# Substitutions in a minibinder against TonB

The target is the energy transducer TonB from Variovorax.

Target sequence: MAACRDLGTPIFPTLVFPRAAREAHQDGWVILEHDVVDGRMTNIRVVASSPQGMFEESVTTWAPSVYFPLQKDGRGCRRPFVFHNQ

Starting binder sequence: DINLLMIYILYALFMNFPDLEYDVELEDGDKSAIIRVIDDDKSLTFKLFKKDGKYTLEVLGPKGIPQKSYKSDSPSEIAEIFLKIVKKELGL

This is the structural model for those sequences.
Amino acid sequence: MAACRDLGTPIFPTLVFPRAAREAHQDGWVILEHDVVDGRMTNIRVVASSPQGMFEESVTTWAPSVYFPLQKDGRGCRRPFVFHNQ
Amino acid sequence: DINLLMIYILYALFMNFPDLEYDVELEDGDKSAIIRVIDDDKSLTFKLFKKDGKYTLEVLGPKGIPQKSYKSDSPSEIAEIFLKIVKKELGL
Repeated sequence: MAACRDLGTPIFPTLVFPRAAREAHQDGWVILEHDVVDGRMTNIRVVASSPQGMFEESVTTWAPSVYFPLQKDGRGCRRPFVFHNQ
Repeated sequence: DINLLMIYILYALFMNFPDLEYDVELEDGDKSAIIRVIDDDKSLTFKLFKKDGKYTLEVLGPKGIPQKSYKSDSPSEIAEIFLKIVKKELGL
């Protein structure tokens, strides 16, 4: 089950806070499950999120732009993404 | 609602232990969460909820029986306790 270890630090492009959530002053989080193949996230799905319907699409449409420079493959990865106004 | 606590917990987990395997299950209409953290053949299970204005972290035993409970008005304090337990119990 350690197929998703030692992938290195990915390069994250800017993840934009969704306008509707920002205007509603709504924080949230999304947990993705995905694989990494050829330095990119694949088989991306949301396994948990809150609030429902607020952040999922933003994260899933953004996730393919993340890059893993070590080029190591991984399977069954889980990654949380948080949206918190400071 | 425990949304803010979850944000602090997930951020802490990712920033400190990005390679750990974990599961999250929301319960009771998203008012509580079960987090299981896994490293090889060891696992830890936590229950997170808010009651009477305080965030609560319960450490569950192997049979799902609450073993320890921690409460705070501060989600960051709960996240610090969570990290200390994970680090200690998983030998990280």

All structures and outcomes described here are computed predictions, not measurements.

## M to Y at position 6, Y to W at position 22

The starting binder is the first working design. Its M6, in the first helix, rests on target W29, while its Y22, in the first strand, lies against target I31 and R78. With these substitutions, the binder is predicted to bind much more weakly. No reliable complex emerges. Either larger side chain might crowd the interface, but their effects cannot be separated.

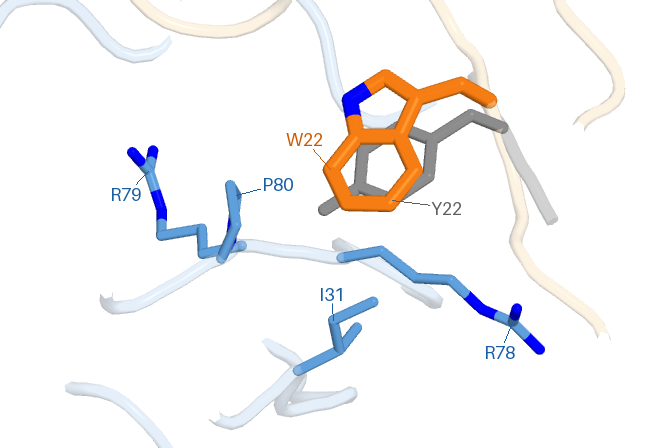
Y to W at position 22, with the old side chain gray, the new one orange, and target I31, R78, R79 and P80 blue. In every panel, a dashed line is a polar contact in that particular model; only those that persist from model to model count as bonds in the text.

## N to W at position 3, D to W at position 19

Binder N3 hydrogen bonds to target W29 and the backbone of target D27. Binder D19, in a loop, sits near the like charge of target D6. The pair is computed to be strongly destabilizing for binding, and the binder's placement becomes uncertain. Tryptophan probably cannot reproduce the hydrogen bonds of the small N3 amide, though either substitution could be responsible.

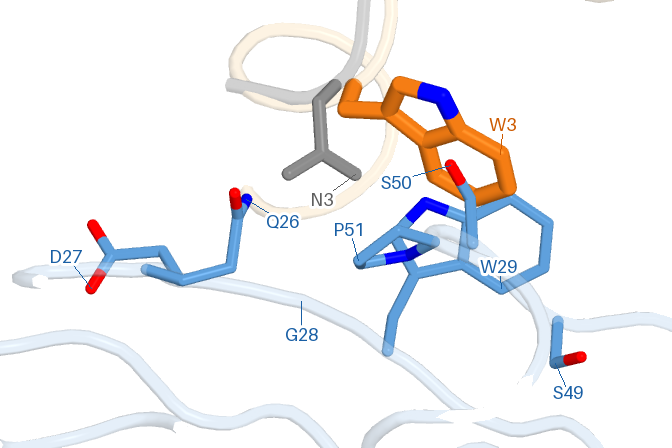
N to W at position 3, overlaid on the earlier design's pose near target D27, W29 and S50.

## D to N at position 19, Y to Q at position 22

Amides replace both the acid near target D6 and the ring against target I31 and R78. In the prediction, this design performs worse than the working design. Binder N19 meets target R5, and binder Q22 shifts to target P80. Binder E21 and V24 gain contacts with target C4 and W29, respectively, but binder I7 loses target W29 and binder F14 loses target P80. The lost packing may outweigh any relief of charge repulsion.

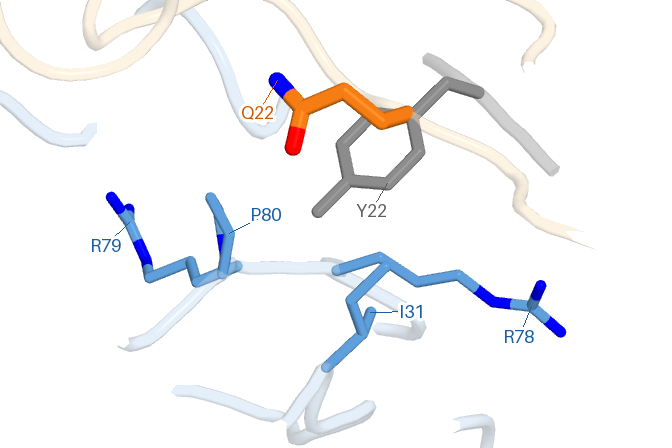
Y to Q at position 22, beside target I31, R78 and P80.

## F to L at position 14, D to Y at position 19

Binder F14, on the first helix, touches target F12 and P80, while binder D19 neighbors target D6. Following these substitutions, the binder is expected to bind more weakly. Its Y19 lies against target R5, but its L14 only grazes target P80, and its I7 leaves target W29. Leucine probably covers this patch less fully than the phenylalanine ring.

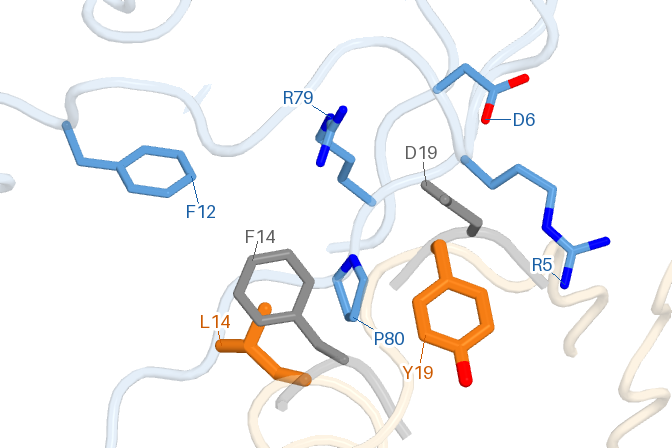
F to L at position 14 and D to Y at position 19, with target R5, D6, F12 and P80.

## Y to N at position 11, Y to L at position 22

Binder Y11 rests on target V82, and binder Y22 on target I31 and R78. With both replaced, predicted binding is about the same, and the working design is retained. Binder N11 hardly reaches target V82, and binder I7 loses target W29. Binder L22, however, keeps target I31 and forms a backbone hydrogen bond with target R78. Gains and losses may cancel, and neither tyrosine appears indispensable.

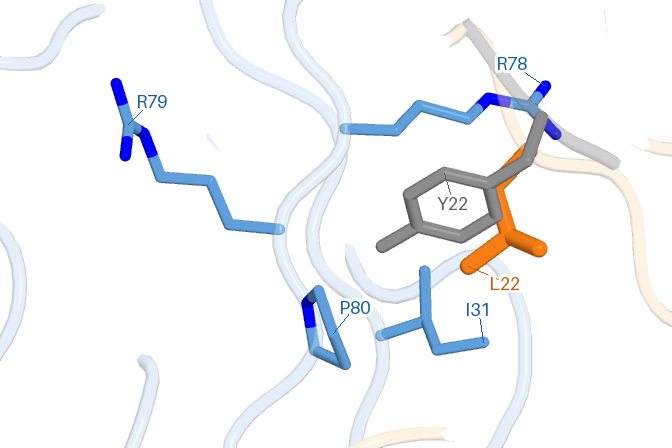
Y to L at position 22, beside target I31, R78 and P80.

## Y to N at position 22, L to V at position 26

Both positions lie on the binder's first strand, where Y22 covers target I31 and R78 and L26 touches target W29. The substitutions are modelled as severely destabilizing for binding, with no dependable bound arrangement. Like glutamine, asparagine at position 22 may be too polar for target I31, although the valine could also contribute.

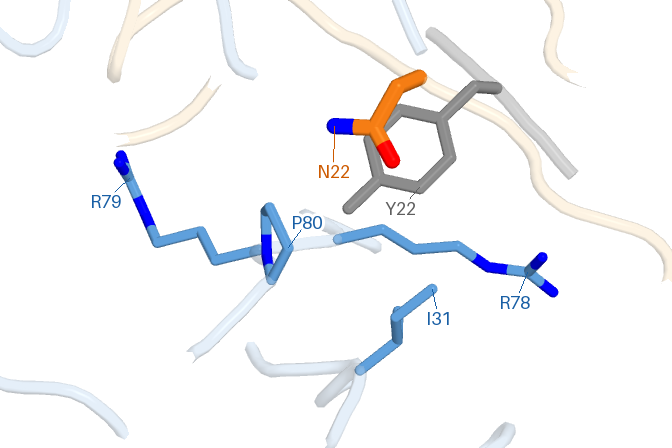
Y to N at position 22, beside target I31, R78 and P80.

## N to G at position 3, E to K at position 21

Binder N3 hydrogen bonds to target D27 and W29, whereas binder E21 only brushes target M1. This design is predicted to perform far worse than the working design and cannot be placed reliably. Glycine removes the amide and tends to loosen helices, a plausible cause, but the charge reversal at position 21 is not tested alone.

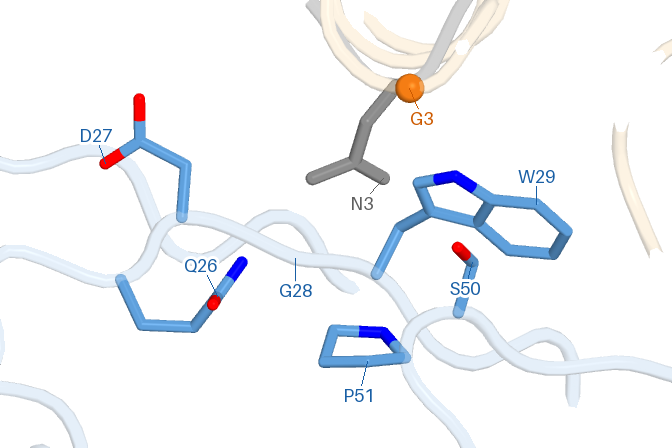
N to G at position 3, near target D27, W29 and S50.

## Y to T at position 8, V to W at position 24

Binder Y8 makes marginal contact with target H84, and binder V24 sits against target I31. After these substitutions, computed binding is much weaker, and the geometry of the complex is unresolved. Tryptophan may not fit the space that valine occupies, and threonine is generally a poor helix former.

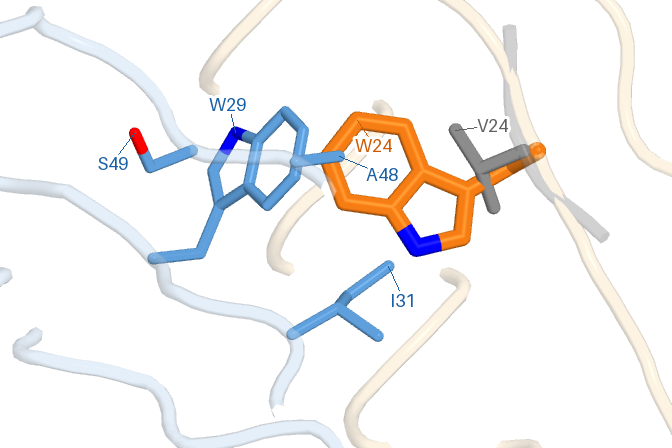
V to W at position 24, overlaid on the earlier design's pose near target W29, I31, A48 and S49.

## L to R at position 10, E to Y at position 21

Binder L10 nestles among target W29, I31 and P80, while binder E21 scarcely meets target M1. With the pair in place, the binder is expected to bind far worse. No convincing complex forms. The likelier cause is arginine, whose charge would be costly to bury among those nonpolar side chains.

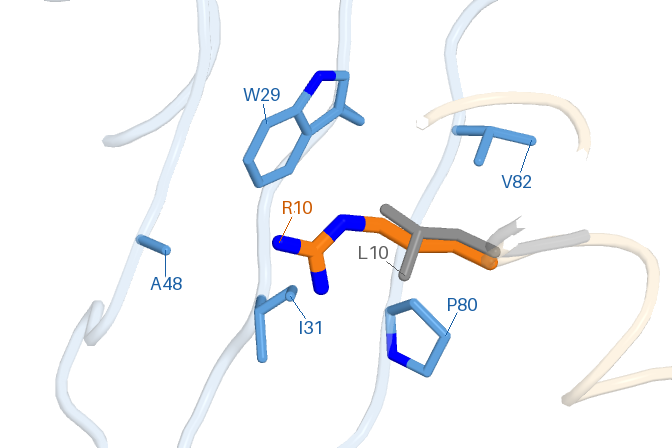
L to R at position 10, overlaid on the earlier design's pose near target W29, I31 and P80.

## I to V at position 7, Y to F at position 22

Binder I7 touches target D27, G28, W29, V82 and H84, and binder Y22 touches target I31 and R78. The pair is predicted to stabilize binding, and this becomes the working design.

Binder V7 keeps target G28, V82 and H84. Binder F22 keeps the tyrosine's partners, adds target P80 and makes a backbone hydrogen bond with target R78. Removing the hydroxyl may let the ring settle into this largely nonpolar patch, and the shorter valine may ease the helix's fit. Neither can be credited alone.

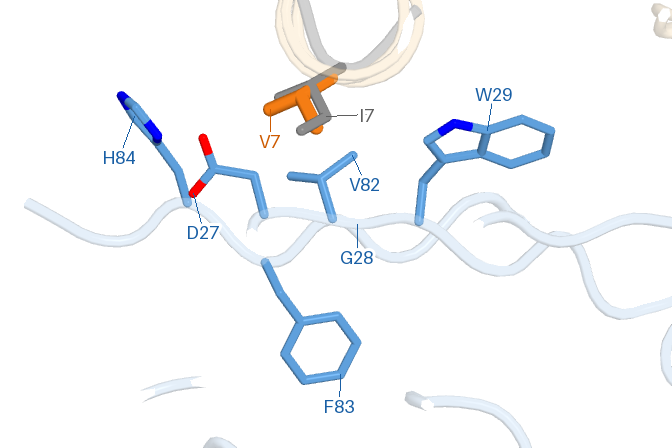
I to V at position 7, among target G28, W29, V82 and H84.

## L to T at position 10, D to Q at position 39

Binder L10 occupies the patch formed by target W29, I31 and P80. Binder D39, on the second strand, forms a salt bridge with target R5. In the model, this design falls far below the working design and has no well-defined position on the target. Threonine probably underfills the nonpolar patch, and neutral glutamine cannot preserve the salt bridge; either loss could matter.

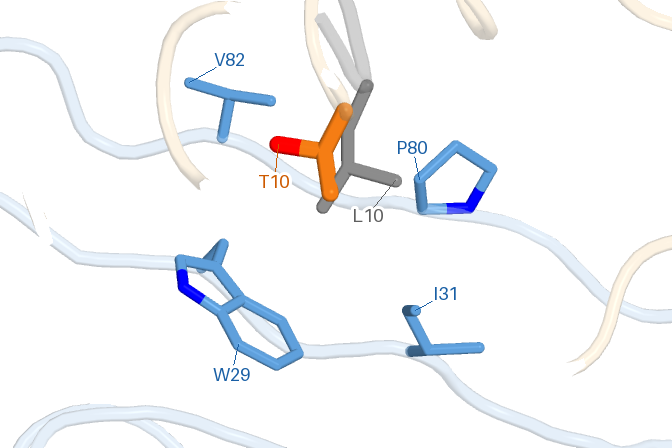
L to T at position 10, among target W29, I31, P80 and V82.

## L to V at position 4, V to K at position 7

Binder L4 lightly touches target D27 and H84, and binder V7 lies against target G28, V82 and H84. Following the substitutions, predicted binding is much weaker.

Binder K7 forms a salt bridge with target D27 and keeps target V82, but gives up its other partners. Binder V4 has no consistent contact, binder N3 loses a hydrogen bond to target S50, and binder Y11 leaves target V82. The new charge pair apparently cannot repay the disruption around it.

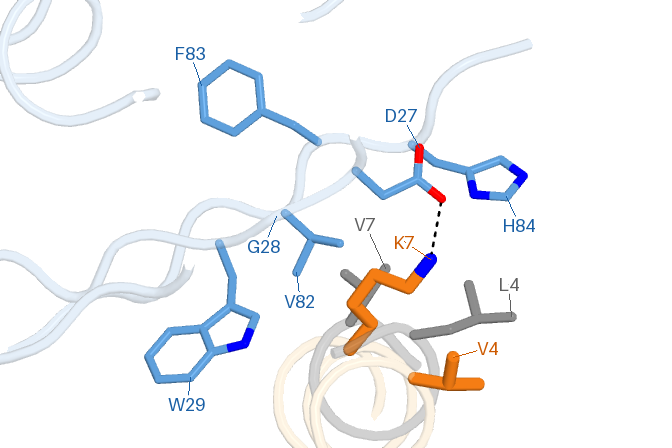
L to V at position 4 and V to K at position 7, with target D27, G28, V82 and H84.

## F to I at position 14, L to F at position 26

In the working design, binder F14 rests on target R79 and P80, and binder L26 on target W29. With these substitutions, the binder is computed to bind far worse, and its contacts cannot be assigned reliably. Isoleucine, like leucine before it, may be a poor replacement for the ring at position 14, while phenylalanine could crowd target W29.

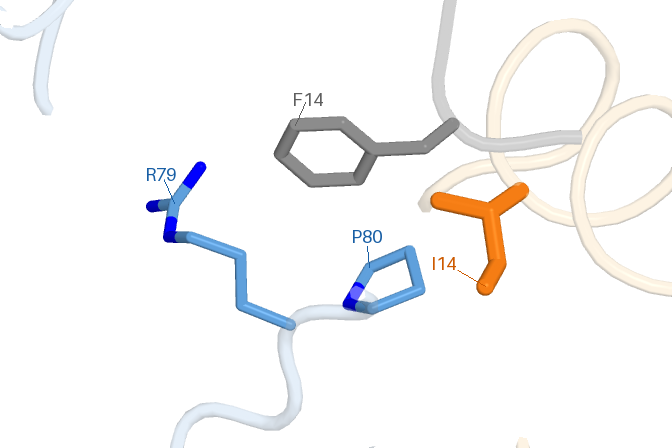
F to I at position 14, beside target R79 and P80.

## F to K at position 14, D to L at position 19

Binder F14 covers target R79 and P80. Binder D19 now touches target R5 and hydrogen bonds to the backbone of target D6, despite the two acids' like charges. The pair is predicted to be highly destabilizing for binding and yields no trustworthy complex. Lysine would bring positive charge toward target R79, and a leucine side chain cannot hydrogen bond, so both may contribute.

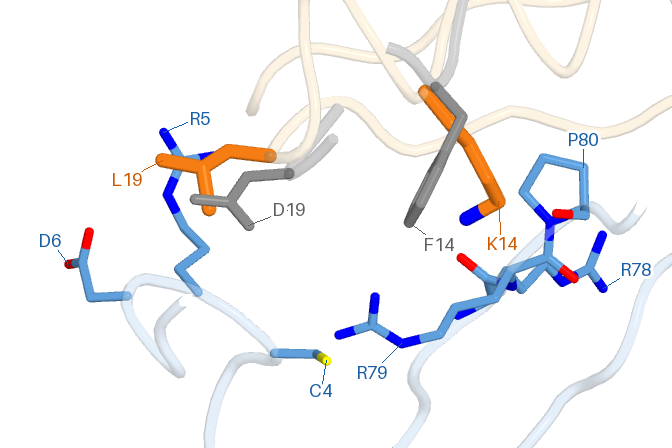
F to K at position 14 and D to L at position 19, overlaid on the earlier design's pose near target R5, D6, R79 and P80.

## L to P at position 26, D to G at position 30

Binder L26 touches target W29, while binder D30, in a loop, has no lasting target contact. This design outperforms the working design in the prediction and replaces it.

Binder P26 still meets target W29, and binder G30 just reaches target S50. Binder L4 settles against target D27, although binder L10 loses target I31. These small shifts do not clearly explain the gain. Rigid proline and flexible glycine may favor a backbone shape that suits the site.

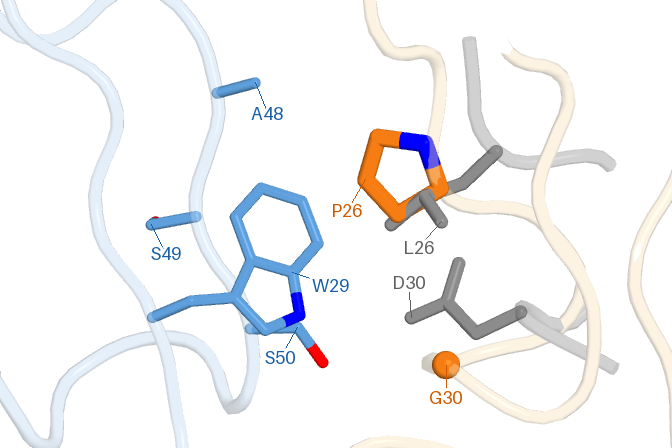
L to P at position 26 and D to G at position 30, near target W29 and S50.

## L to F at position 13, D to Q at position 19

Binder L13 has no persistent target contact, and binder D19 lies against target R5, close to target D6. Following these substitutions, the binder is predicted to bind more strongly, and both are carried forward.

Binder F13 likewise lacks a regular partner, binder Q19 only skims target R5, and binder D1 gains a hydrogen bond to target Q26. Removing repulsion from target D6 may help, but the other neutral replacements at position 19 all occur in poorer designs. Binder F13 might instead adjust the binder's internal packing, so the cause remains open.

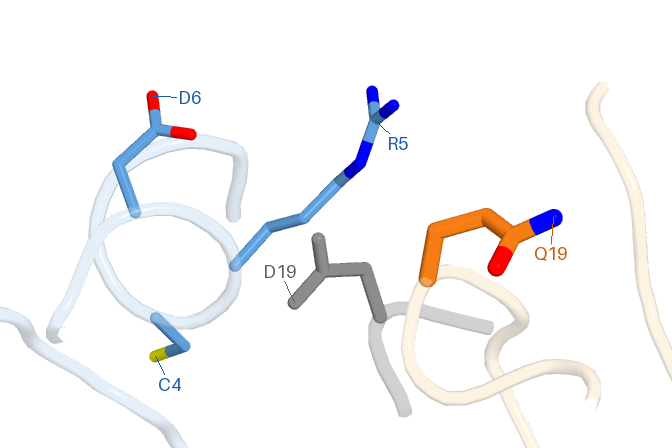
D to Q at position 19, near target C4, R5 and D6.

## The resulting design and what the target favors

The best design is predicted to bind far better than the starting one. It carries V7, F13, Q19, F22, P26 and G30.

Final sequence: DINLLMVYILYAFFMNFPQLEFDVEPEDGGKSAIIRVIDDDKSLTFKLFKKDGKYTLEVLGPKGIPQKSYKSDSPSEIAEIFLKIVKKELGL

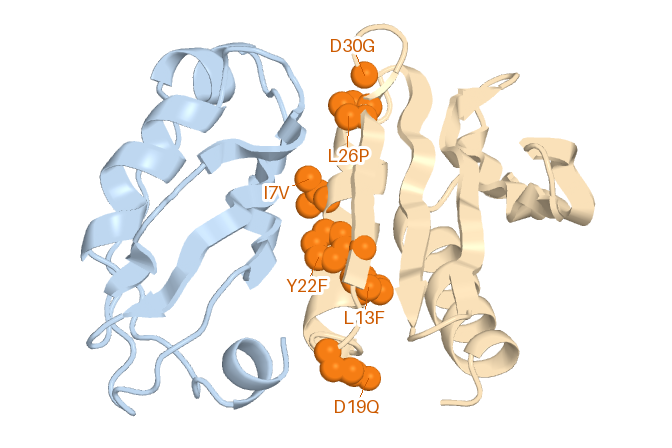
The final complex, with the target pale blue, the binder pale orange, and side chains that differ from the start as orange spheres.

The predictions favor a binder helix and strand that together cover target W29, I31, P80 and V82 with closely fitted nonpolar groups. Because every substitution comes paired, preferences at single positions are inferences.

On the helix, they favor a small amide at position 3 to hydrogen bond with target W29 and S50, compact valine at 7 against target V82 and H84, leucine at 10 against target W29 and P80, and phenylalanine at 14 over target R79 and P80. Binder L4, M6 and Y11 extend this surface.

On the strand, they favor phenylalanine at 22 against target I31, R78 and P80, with leucine apparently tolerated, and compact nonpolar residues at 24 and 26 beside target W29. Binder D23 supplies a salt bridge to target R78.

The predictions disfavor charged or polar replacements at binder positions 7, 10, 14 and 22, larger aromatic groups at 6, 22, 24 and 26, and loss of the amide at 3 or the ring at 14.